The binder covers a largely helical surface of a DUF4168 domain-containing protein from Flavobacteriales, where aliphatic and aromatic side chains lie among glutamines and glutamates. It is an 85-residue minibinder that meets this surface with two helices. All structures and outcomes here are computed, and no affinity measurement supports them.

Target sequence: MLKSEKVKRVFLFVALLGTFGLFAQETSISDAELTNFATAYQKLQIQNQVTQQNMMKVIEDEGIGVERFSEIQQASMDPNKEIDATDKEKELHKKALAKLEKMQPELEKEINEQITSTGMTMEQFESLAKAIQQDPSLQKRLQAIIVKSQG

Starting binder: DEEEKKKIFQELILYLLQLFKRFNDALEKYIDIVESIIRDDDDDDDDDDDDDDDDLQSAFNYLFLETFFQIVVIVVLLRLIDKDD

Structure prediction before any mutation:
């Protein structure tokens, strides 16, 4: 049974957004399109790490730990969960959350610029991302482009 | 509608914080496999070097899929926020 674990890899968990299931189509995607996507992807990957570090710093600077912030945030968004936190923890969470929300306009601007600077529209990036997610051969082509550009 | 945008961005915040750990776990796994290949000069006596290549490629694919999925979700959520305008 141990070797059948490799067969379970074939059961790809596909997080289908409600609009994806209608557009499973075989389209020819050029190497130029994939190269533009790879450039945007690499820029976004770096930005994503910077954004996460900045968010963690904001949370820590307010005096609440990232893990504790995440627990309180998750509970606050689930009406079936009770928030098991002290009044002090709730105050710190609220202050950190407000500061994180102020980061939204700059994050939107940066992501938009990093994608459009490659010559793609946001719609083109989203469409390519959906196609690549569903096609392992595109994933291999993209990986090859990324490895070559780094190396 | 501004309240709806705040809720969507709060979902994005939580998602980003959770994915940071998943990315680090995937990267650590990839690094462990690379170090195992470089450090272990004795070679796997019973296991072939091809098995190490398969493990390395699997770890790379996992790291790639995690980061790719992160990027796609972030972009989609931000587009939802912007579209409500």
């Amino acid at each position: 049974m141990l070797k059948s674990e490799k067969v379970k890899r074939v059961f790809l968990f596909v997080a289908l957004l409600g609009t994806f299931g209608l557009f499973a189509q075989e389209t020819s995607i050029s190497d130029a399109e994939l190269t533009n996507f790879a450039t945007a992807y690499q820029k976004l990957q770096i930005q994503n790490q910077v954004t996460q570090q900045n968010m963690m710093k904001v949370i820590e600077d307010e005096g609440i730990g990232v893990e504790r912030f995440s627990e309180i945030q998750q509970a606050s968004m689930d009406p079936n969960k009770e928030i098991d936190a002290t009044d002090k923890e709730k105050e710190l969470h609220k202050k950190a959350l407000a500061k994180l929300e102020k980061m939204q306009p700059e994050l939107e601007k940066e992501i938009n610029e990093q994608i459009t600077s490659t010559g793609m529209t946001m719609e083109q990036f989203e469409s390519l991302a959906k196609a690549i997610q569903q096609d392992p051969s595109l994933q291999k082509r993209l990986q090859a482009i990324i490895v070559k550009s780094q190396g | 509608d501004e309240e709806e945008k705040k809720k969507i961005f709060q979902e994005l915040i939580l998602y980003l914080l959770q994915l940071f750990k998943r990315f680090n776990d995937a990267l650590e796994k990839y690094i462990d496999i690379v170090e195992s290949i470089i450090r272990d000069d004795d070679d796997d006596d019973d296991d072939d070097d091809d098995d190490d290549d398969d493990d390395l490629q699997s770890a790379f694919n996992y790291l790639f899929l995690e980061t790719f999925f992160q990027i796609v979700v972030i972009v989609v959520l931000l587009r939802l926020i912007d579209k409500d305008d």

Each step mutates the parent sequence, the best binder so far, and is compared with it.

## Step 1

Mutating phenylalanine 9 to tyrosine and isoleucine 74 to leucine scores level with the parent sequence, which is kept. Binder Phe9 rests on target Glu101, Gln104 and Leu107, while binder Ile74 only grazes the target. The variant cannot be placed reliably, so its contacts offer no explanation.

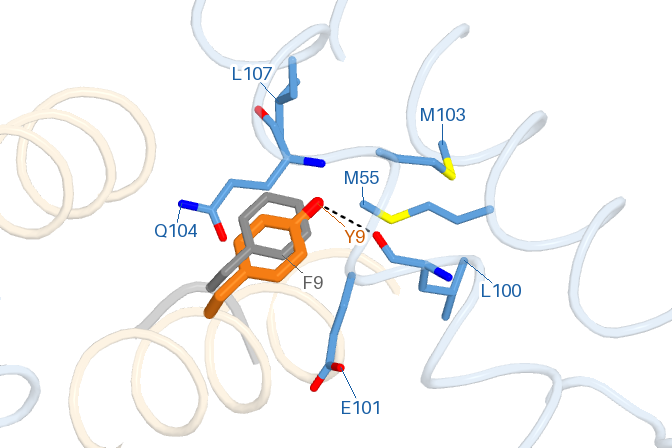
Phenylalanine 9 to tyrosine near target Glu101, Gln104 and Leu107, with the old side chain gray, the new one orange and target residues blue. These views use one predicted model apiece and draw its polar contacts as dashes; the discussion ignores those that don't recur across predictions.

## Step 2

With leucine 16 to glutamine and aspartate 82 to methionine, the binder scores above the parent sequence and replaces it. Binder Gln16 keeps the leucine's contact with target Met55 and adds hydrogen bonds to target Asn48 and Gln52. Binder Met82 lies against target Glu108, where the aspartate had no lasting contact. Pairing amides and removing an acid near a glutamate could both help.

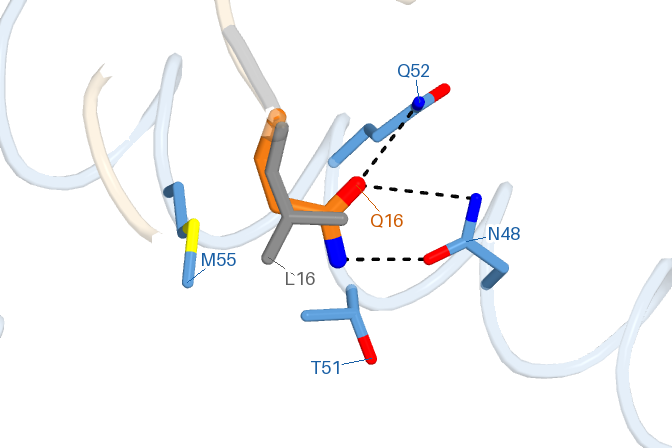
Leucine 16 to glutamine, with target Asn48, Gln52 and Met55.

## Step 3

Phenylalanine 20 to leucine and phenylalanine 68 to leucine together score below the parent sequence. Binder Leu20 keeps target Met56 but loses Gln52. Binder Leu68 stays against target Phe37 and Tyr41 but no longer reaches Ala129 or Leu142. Reduced packing at either site may be responsible.

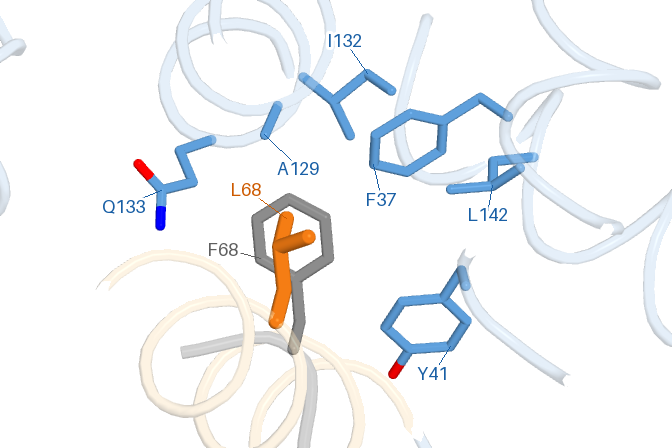
Phenylalanine 68 to leucine, with target Phe37, Tyr41, Ala129 and Leu142.

## Step 4

Phenylalanine 23 to isoleucine, asparagine 61 to aspartate and leucine 78 to isoleucine score above the parent sequence and are carried forward. Binder residue 23 lets go of target Gln49. Binder Asp61 retains a hydrogen bond to target Gln143 and forms a salt bridge with Lys140, and binder Ile78 adds target Glu108 to its contacts with Leu107 and Ile111. These gains plausibly outweigh the loss.

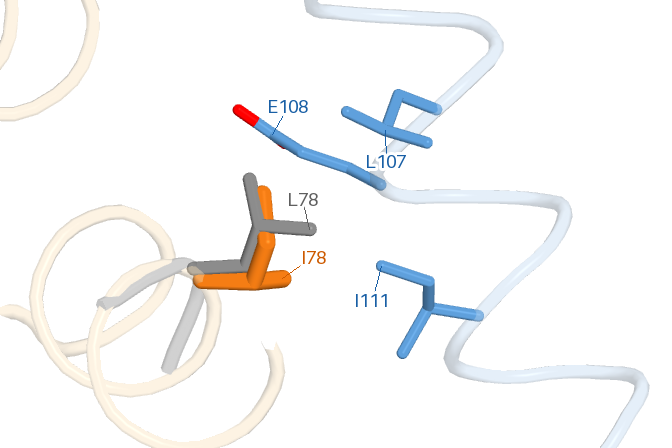
Leucine 78 to isoleucine, with target Leu107, Glu108 and Ile111.

## Step 5

The variant with glutamine 16 to leucine and arginine 79 to glutamine scores below the parent sequence. Binder Leu16 still touches target Gln52 and Met55, but the hydrogen bonds to Asn48 and Gln52 disappear. Neutral binder Gln79 gives up the salt bridges to target Glu123 and Glu126. Either polar loss could explain the drop.

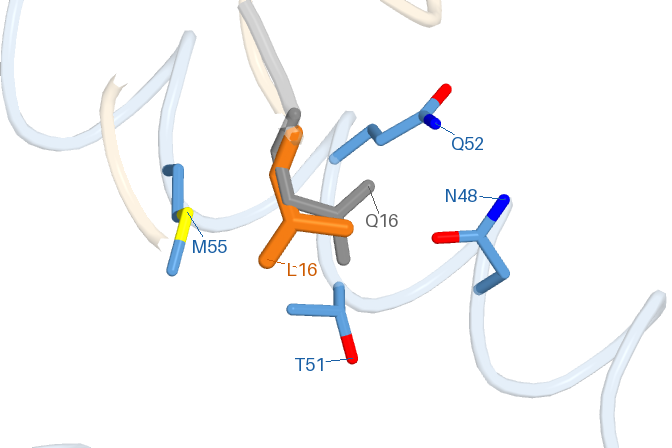
Glutamine 16 to leucine, with target Asn48, Gln52 and Met55.

## Step 6

Threonine 67 to valine with glutamine 70 to serine scores above the parent sequence and takes its place. Binder residue 67 trades a hydrogen bond to target Tyr41 for packing against Gln45, while binder residue 70 withdraws from faint contact with target Asn48 and Gln52. Binder Val75 also reaches target Leu44, so a closer nonpolar fit is one possible reason.

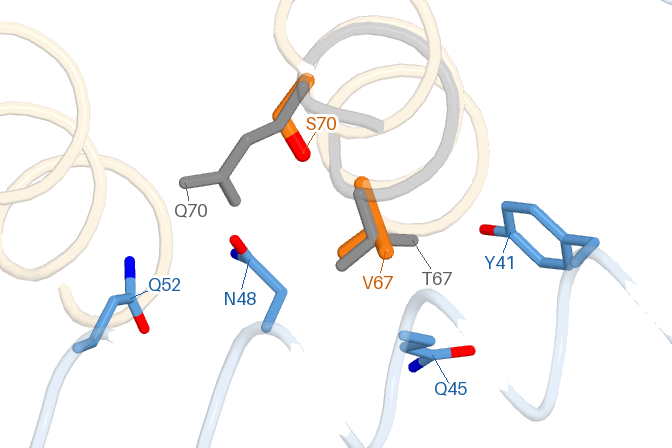
Threonine 67 to valine and glutamine 70 to serine, with target Tyr41, Gln45, Asn48 and Gln52.

## Step 7

Introducing phenylalanine 9 to arginine and leucine 17 to phenylalanine gives a binder that scores below the parent sequence. Binder Arg9 forms a salt bridge with target Glu108 but leaves Glu101 and Leu107. Binder Phe17 adds target Met55 and Leu100 to the leucine's partners, Ile59, Val66 and Phe69. Binder Gln10 loses its hydrogen bond to target Gln73, suggesting that the first helix sits less well.

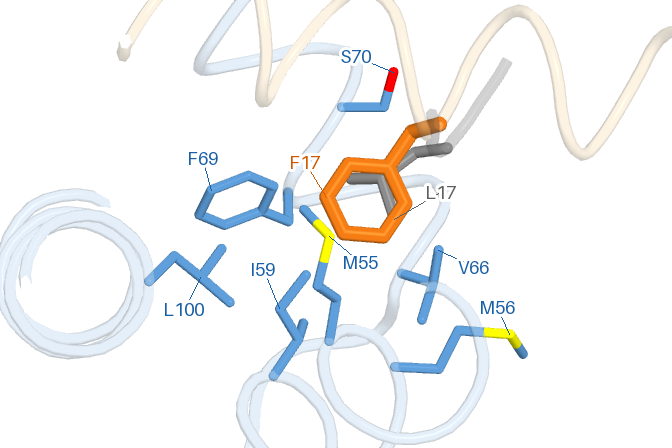
Leucine 17 to phenylalanine, with target Met55, Ile59, Val66, Phe69 and Leu100.

## Step 8

Phenylalanine 68 to leucine, now paired with arginine 79 to lysine, scores about the same as the parent sequence and is not adopted. Binder Leu68 again loses target Ala129 and Leu142. Binder Lys79 keeps the salt bridge to target Glu126, though not to Glu123. Leucine is thus tolerated at 68 in this setting, and retaining the charge at 79 may limit the cost.

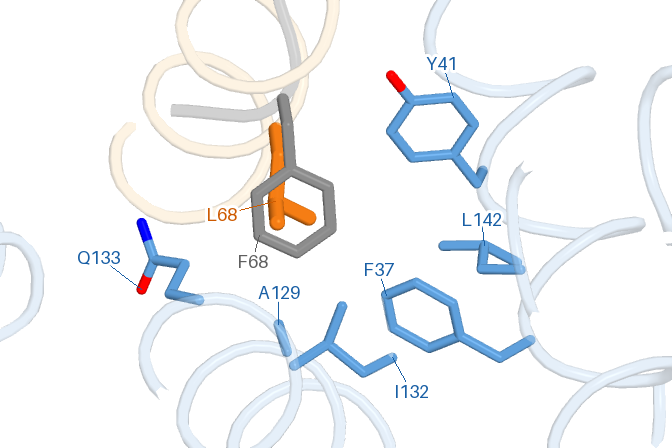
Phenylalanine 68 to leucine, with target Phe37, Tyr41, Ile132 and Gln133.

## Step 9

Together, glutamate 4 to arginine, leucine 17 to glutamine and isoleucine 81 to tyrosine score far below the parent sequence. No dependable pose emerges, so any cause is conjecture. Binder Arg4 would oppose target Lys6, the glutamate's salt-bridge partner, and binder Gln17 would put an amide among nonpolar target Ile59, Val66 and Phe69. Binder Tyr81 adds bulk where contact was marginal.

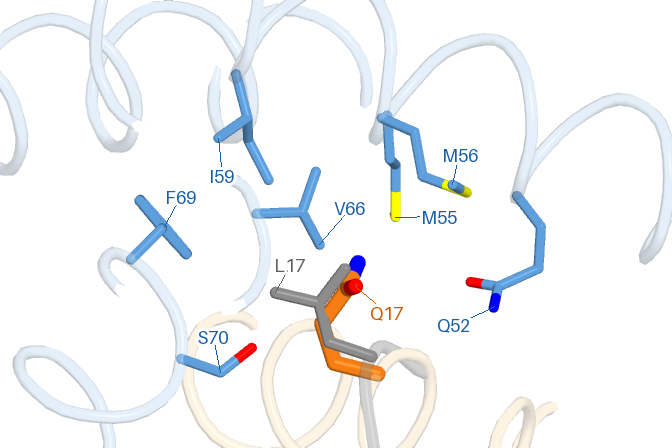
Leucine 17 to glutamine, with target Ile59, Val66 and Phe69.

## Step 10

Glutamate 11 to isoleucine, leucine 17 to phenylalanine and phenylalanine 64 to tyrosine score below the parent sequence. Binder Ile11 keeps target Met77 but loses Leu2 and Val7, and binder Tyr64 loses target Leu142. Binder Phe17 again broadens its contacts, reaching target Met55 and Met56. Its presence in both lower-scoring variants hints that the ring is too bulky, although neither isolates it.

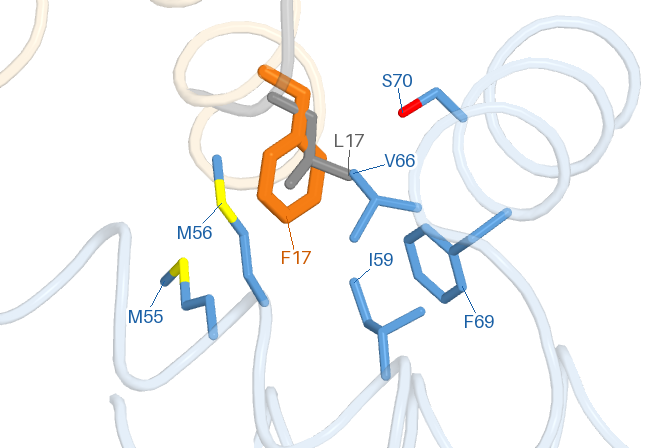
Leucine 17 to phenylalanine, with target Met55, Met56, Ile59, Val66 and Phe69.

## Step 11

A binder carrying valine 75 to tryptophan and isoleucine 81 to leucine scores below the parent sequence. Binder Trp75 keeps target Ile115 and Phe125 but exchanges Leu44 for Met122 and Glu126. Binder Leu81 settles against target Gln104. The indole may be too large for the space that valine fills.

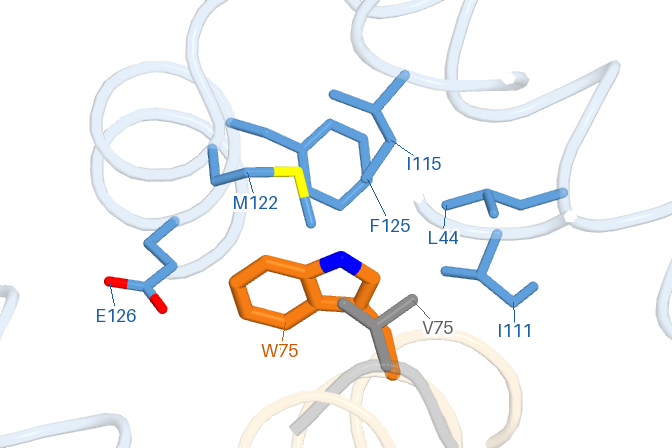
Valine 75 to tryptophan, with target Leu44, Ile115, Met122, Phe125 and Glu126.

## Step 12

Leucine 12 to methionine plus phenylalanine 68 to methionine scores below the parent sequence. Binder Met12 gains target Leu107 as binder Phe9 loses it. Binder Met68 no longer touches target Phe37, Ala129 or Leu142. Even leucine reaches Phe37, so the flexible methionine may fill this pocket less well.

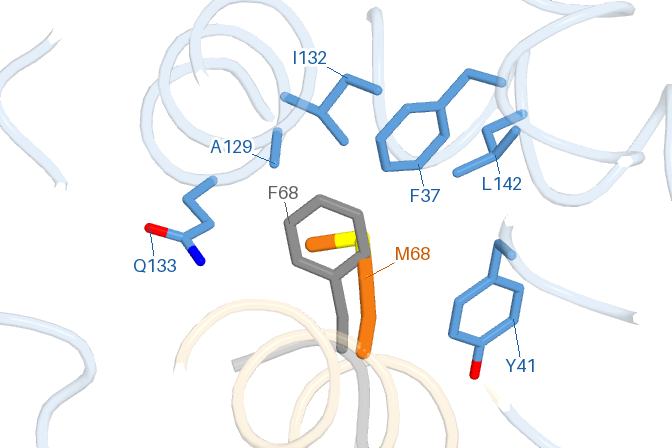
Phenylalanine 68 to methionine, with target Phe37, Tyr41, Ala129 and Leu142.

## Step 13

Glutamate 11 to isoleucine, isoleucine 74 to valine and leucine 80 to arginine score above the parent sequence, and all are retained. Binder Ile11 again keeps only target Met77, and binder Val74 turns a glancing contact with target Ile111 into a steady one. Binder Arg80 releases target Lys6 and Val10. Packing grows on the helical surface, at target Phe69, Leu107 and Gln139, which may matter more than contacts near the target's N-terminus.

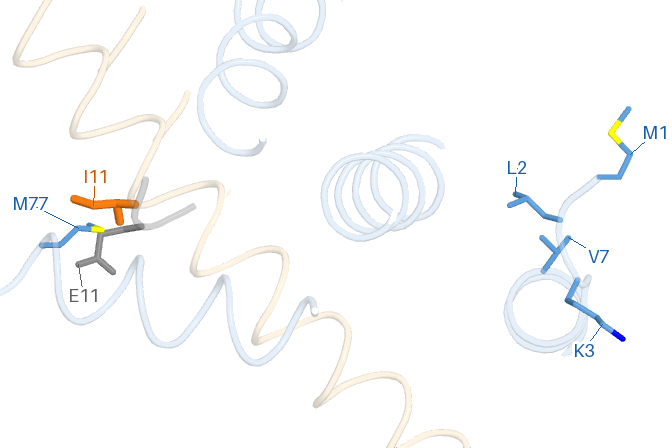
Glutamate 11 to isoleucine, with target Leu2, Val7 and Met77.

## Step 14

Combining phenylalanine 20 to methionine, phenylalanine 64 to lysine and isoleucine 78 to valine scores far below the parent sequence. Binder Met20 preserves the ring's contacts, but binder Lys64 leaves target Leu142 and scarcely reaches Gln143, and the shorter binder Val78 loses target Leu107. The binder shifts on the target, possibly because its second helix has lost nonpolar support at both sites.

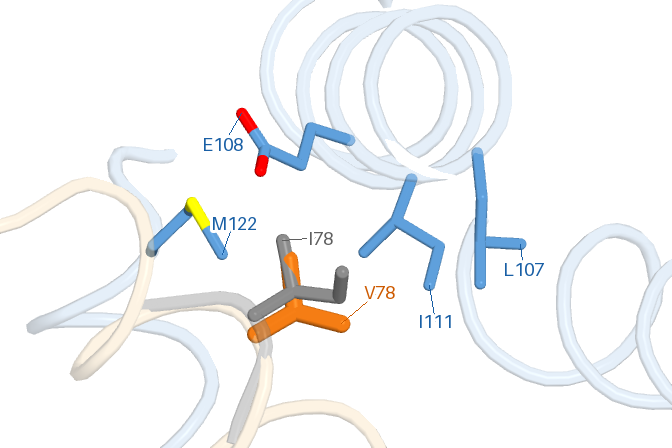
Isoleucine 78 to valine, with target Leu107, Glu108 and Ile111.

## Step 15

Glutamine 16 to leucine, glutamine 18 to threonine and methionine 82 to aspartate score far below the parent sequence. Binder Leu16 cannot make the amide's side-chain hydrogen bonds, and binder Thr18 drops a faint contact with target Gln74. Binder Asp82 replaces packing on target Glu108, Asn112 and Met122 with a like charge beside Glu108. This undoes step 2 and supports the value of that pair, without separating its members.

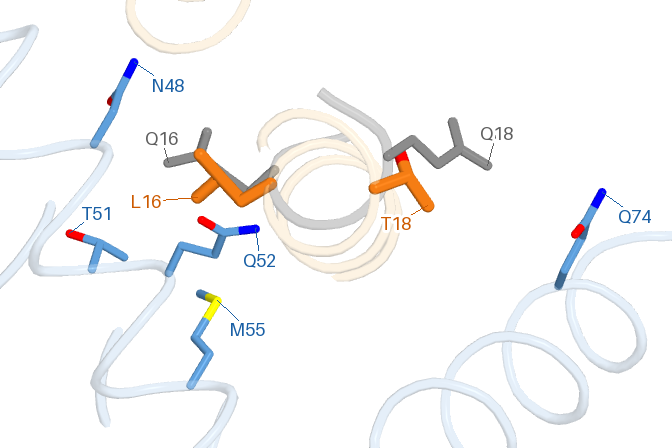
Glutamine 16 to leucine and glutamine 18 to threonine, with target Asn48, Gln52, Met55 and Gln74.

## Step 16

With isoleucine 11 to glutamate, phenylalanine 68 to tryptophan and isoleucine 71 to tyrosine, the binder scores far below the parent sequence. Binder Glu11 still touches target Met77. Binder Trp68 loses target Ala129, Ile132 and Gln133, and binder Tyr71 loses target Leu44 and Phe125. Enlarged side chains on adjacent helical turns probably cannot seat as deeply.

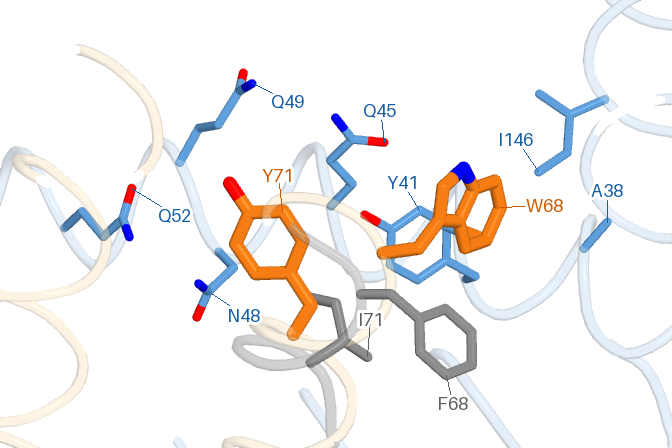
Phenylalanine 68 to tryptophan and isoleucine 71 to tyrosine, with target Tyr41, Gln45 and Asn48.

## Step 17

Phenylalanine 9 to tryptophan, phenylalanine 20 to alanine and phenylalanine 60 to tyrosine score on a par with the parent sequence, which stays. Binder Trp9 adds target Met55, Leu100 and Met103, with a hydrogen bond to the Leu100 backbone. Binder Ala20 still touches target Gln52 and Met56, while binder Tyr60 leaves target Gln143 for Val14 and Gly18. Gains and losses may cancel.

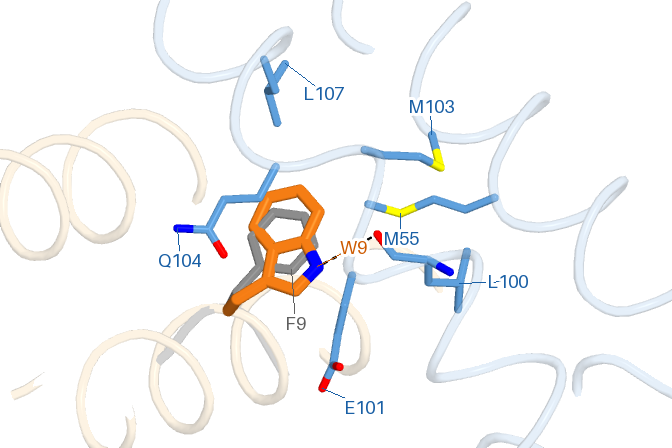
Phenylalanine 9 to tryptophan, with target Met55, Leu100, Met103 and Leu107.

## The final design and the target's preferences

The best design comes from step 13 and carries the mutations of steps 2, 4, 6 and 13. It scores far above the starting binder, and its interface is predicted with confidence.

Final binder: DEEEKKKIFQILILYQLQLFKRINDALEKYIDIVESIIRDDDDDDDDDDDDDDDDLQSAFDYLFLEVFFSIVVVVVLIRRIMKDD

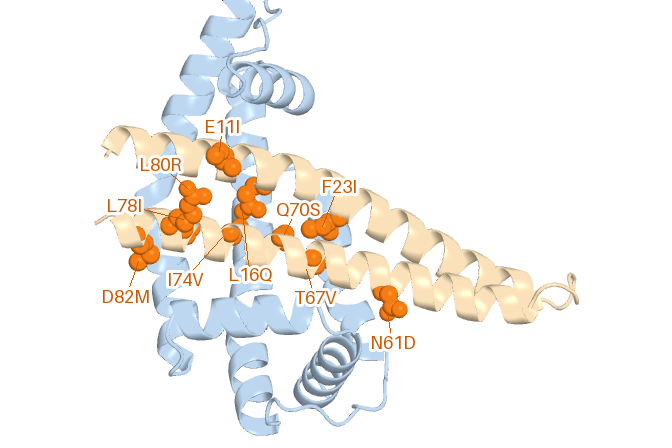
The final complex, with the target pale blue, the binder pale orange and side chains that differ from the start as orange spheres.

Because mutations come in groups, preferences at single positions are inferences. On the binder's first helix, the predictions favor an aromatic residue at 9 against target Leu107 and leucine at 17 against target Ile59, Val66 and Phe69. They favor glutamine at 16, hydrogen-bonded to target Asn48 and Gln52. Binder Gln10, never mutated, bonds to target Gln73 and Glu101.

On the second helix, they favor phenylalanine at 64 against target Leu142 and at 68 between target Phe37, Tyr41 and Ile132, where leucine can be tolerated. Compact branched residues suit binder positions 67, 71, 74, 75 and 78, which lie along target Leu44, Gln45, Leu107, Ile111, Ile115 and Phe125. A positive charge at binder 79 complements target Glu126, and methionine at binder 82 covers target Glu108 and Met122.

The predictions argue against larger rings at binder positions 17, 68, 71 and 75, polar or charged side chains at 17 and 64, and an acid at 82. Overall, they favor nonpolar side chains sized to their pockets, with amides and charges placed where the target offers a partner.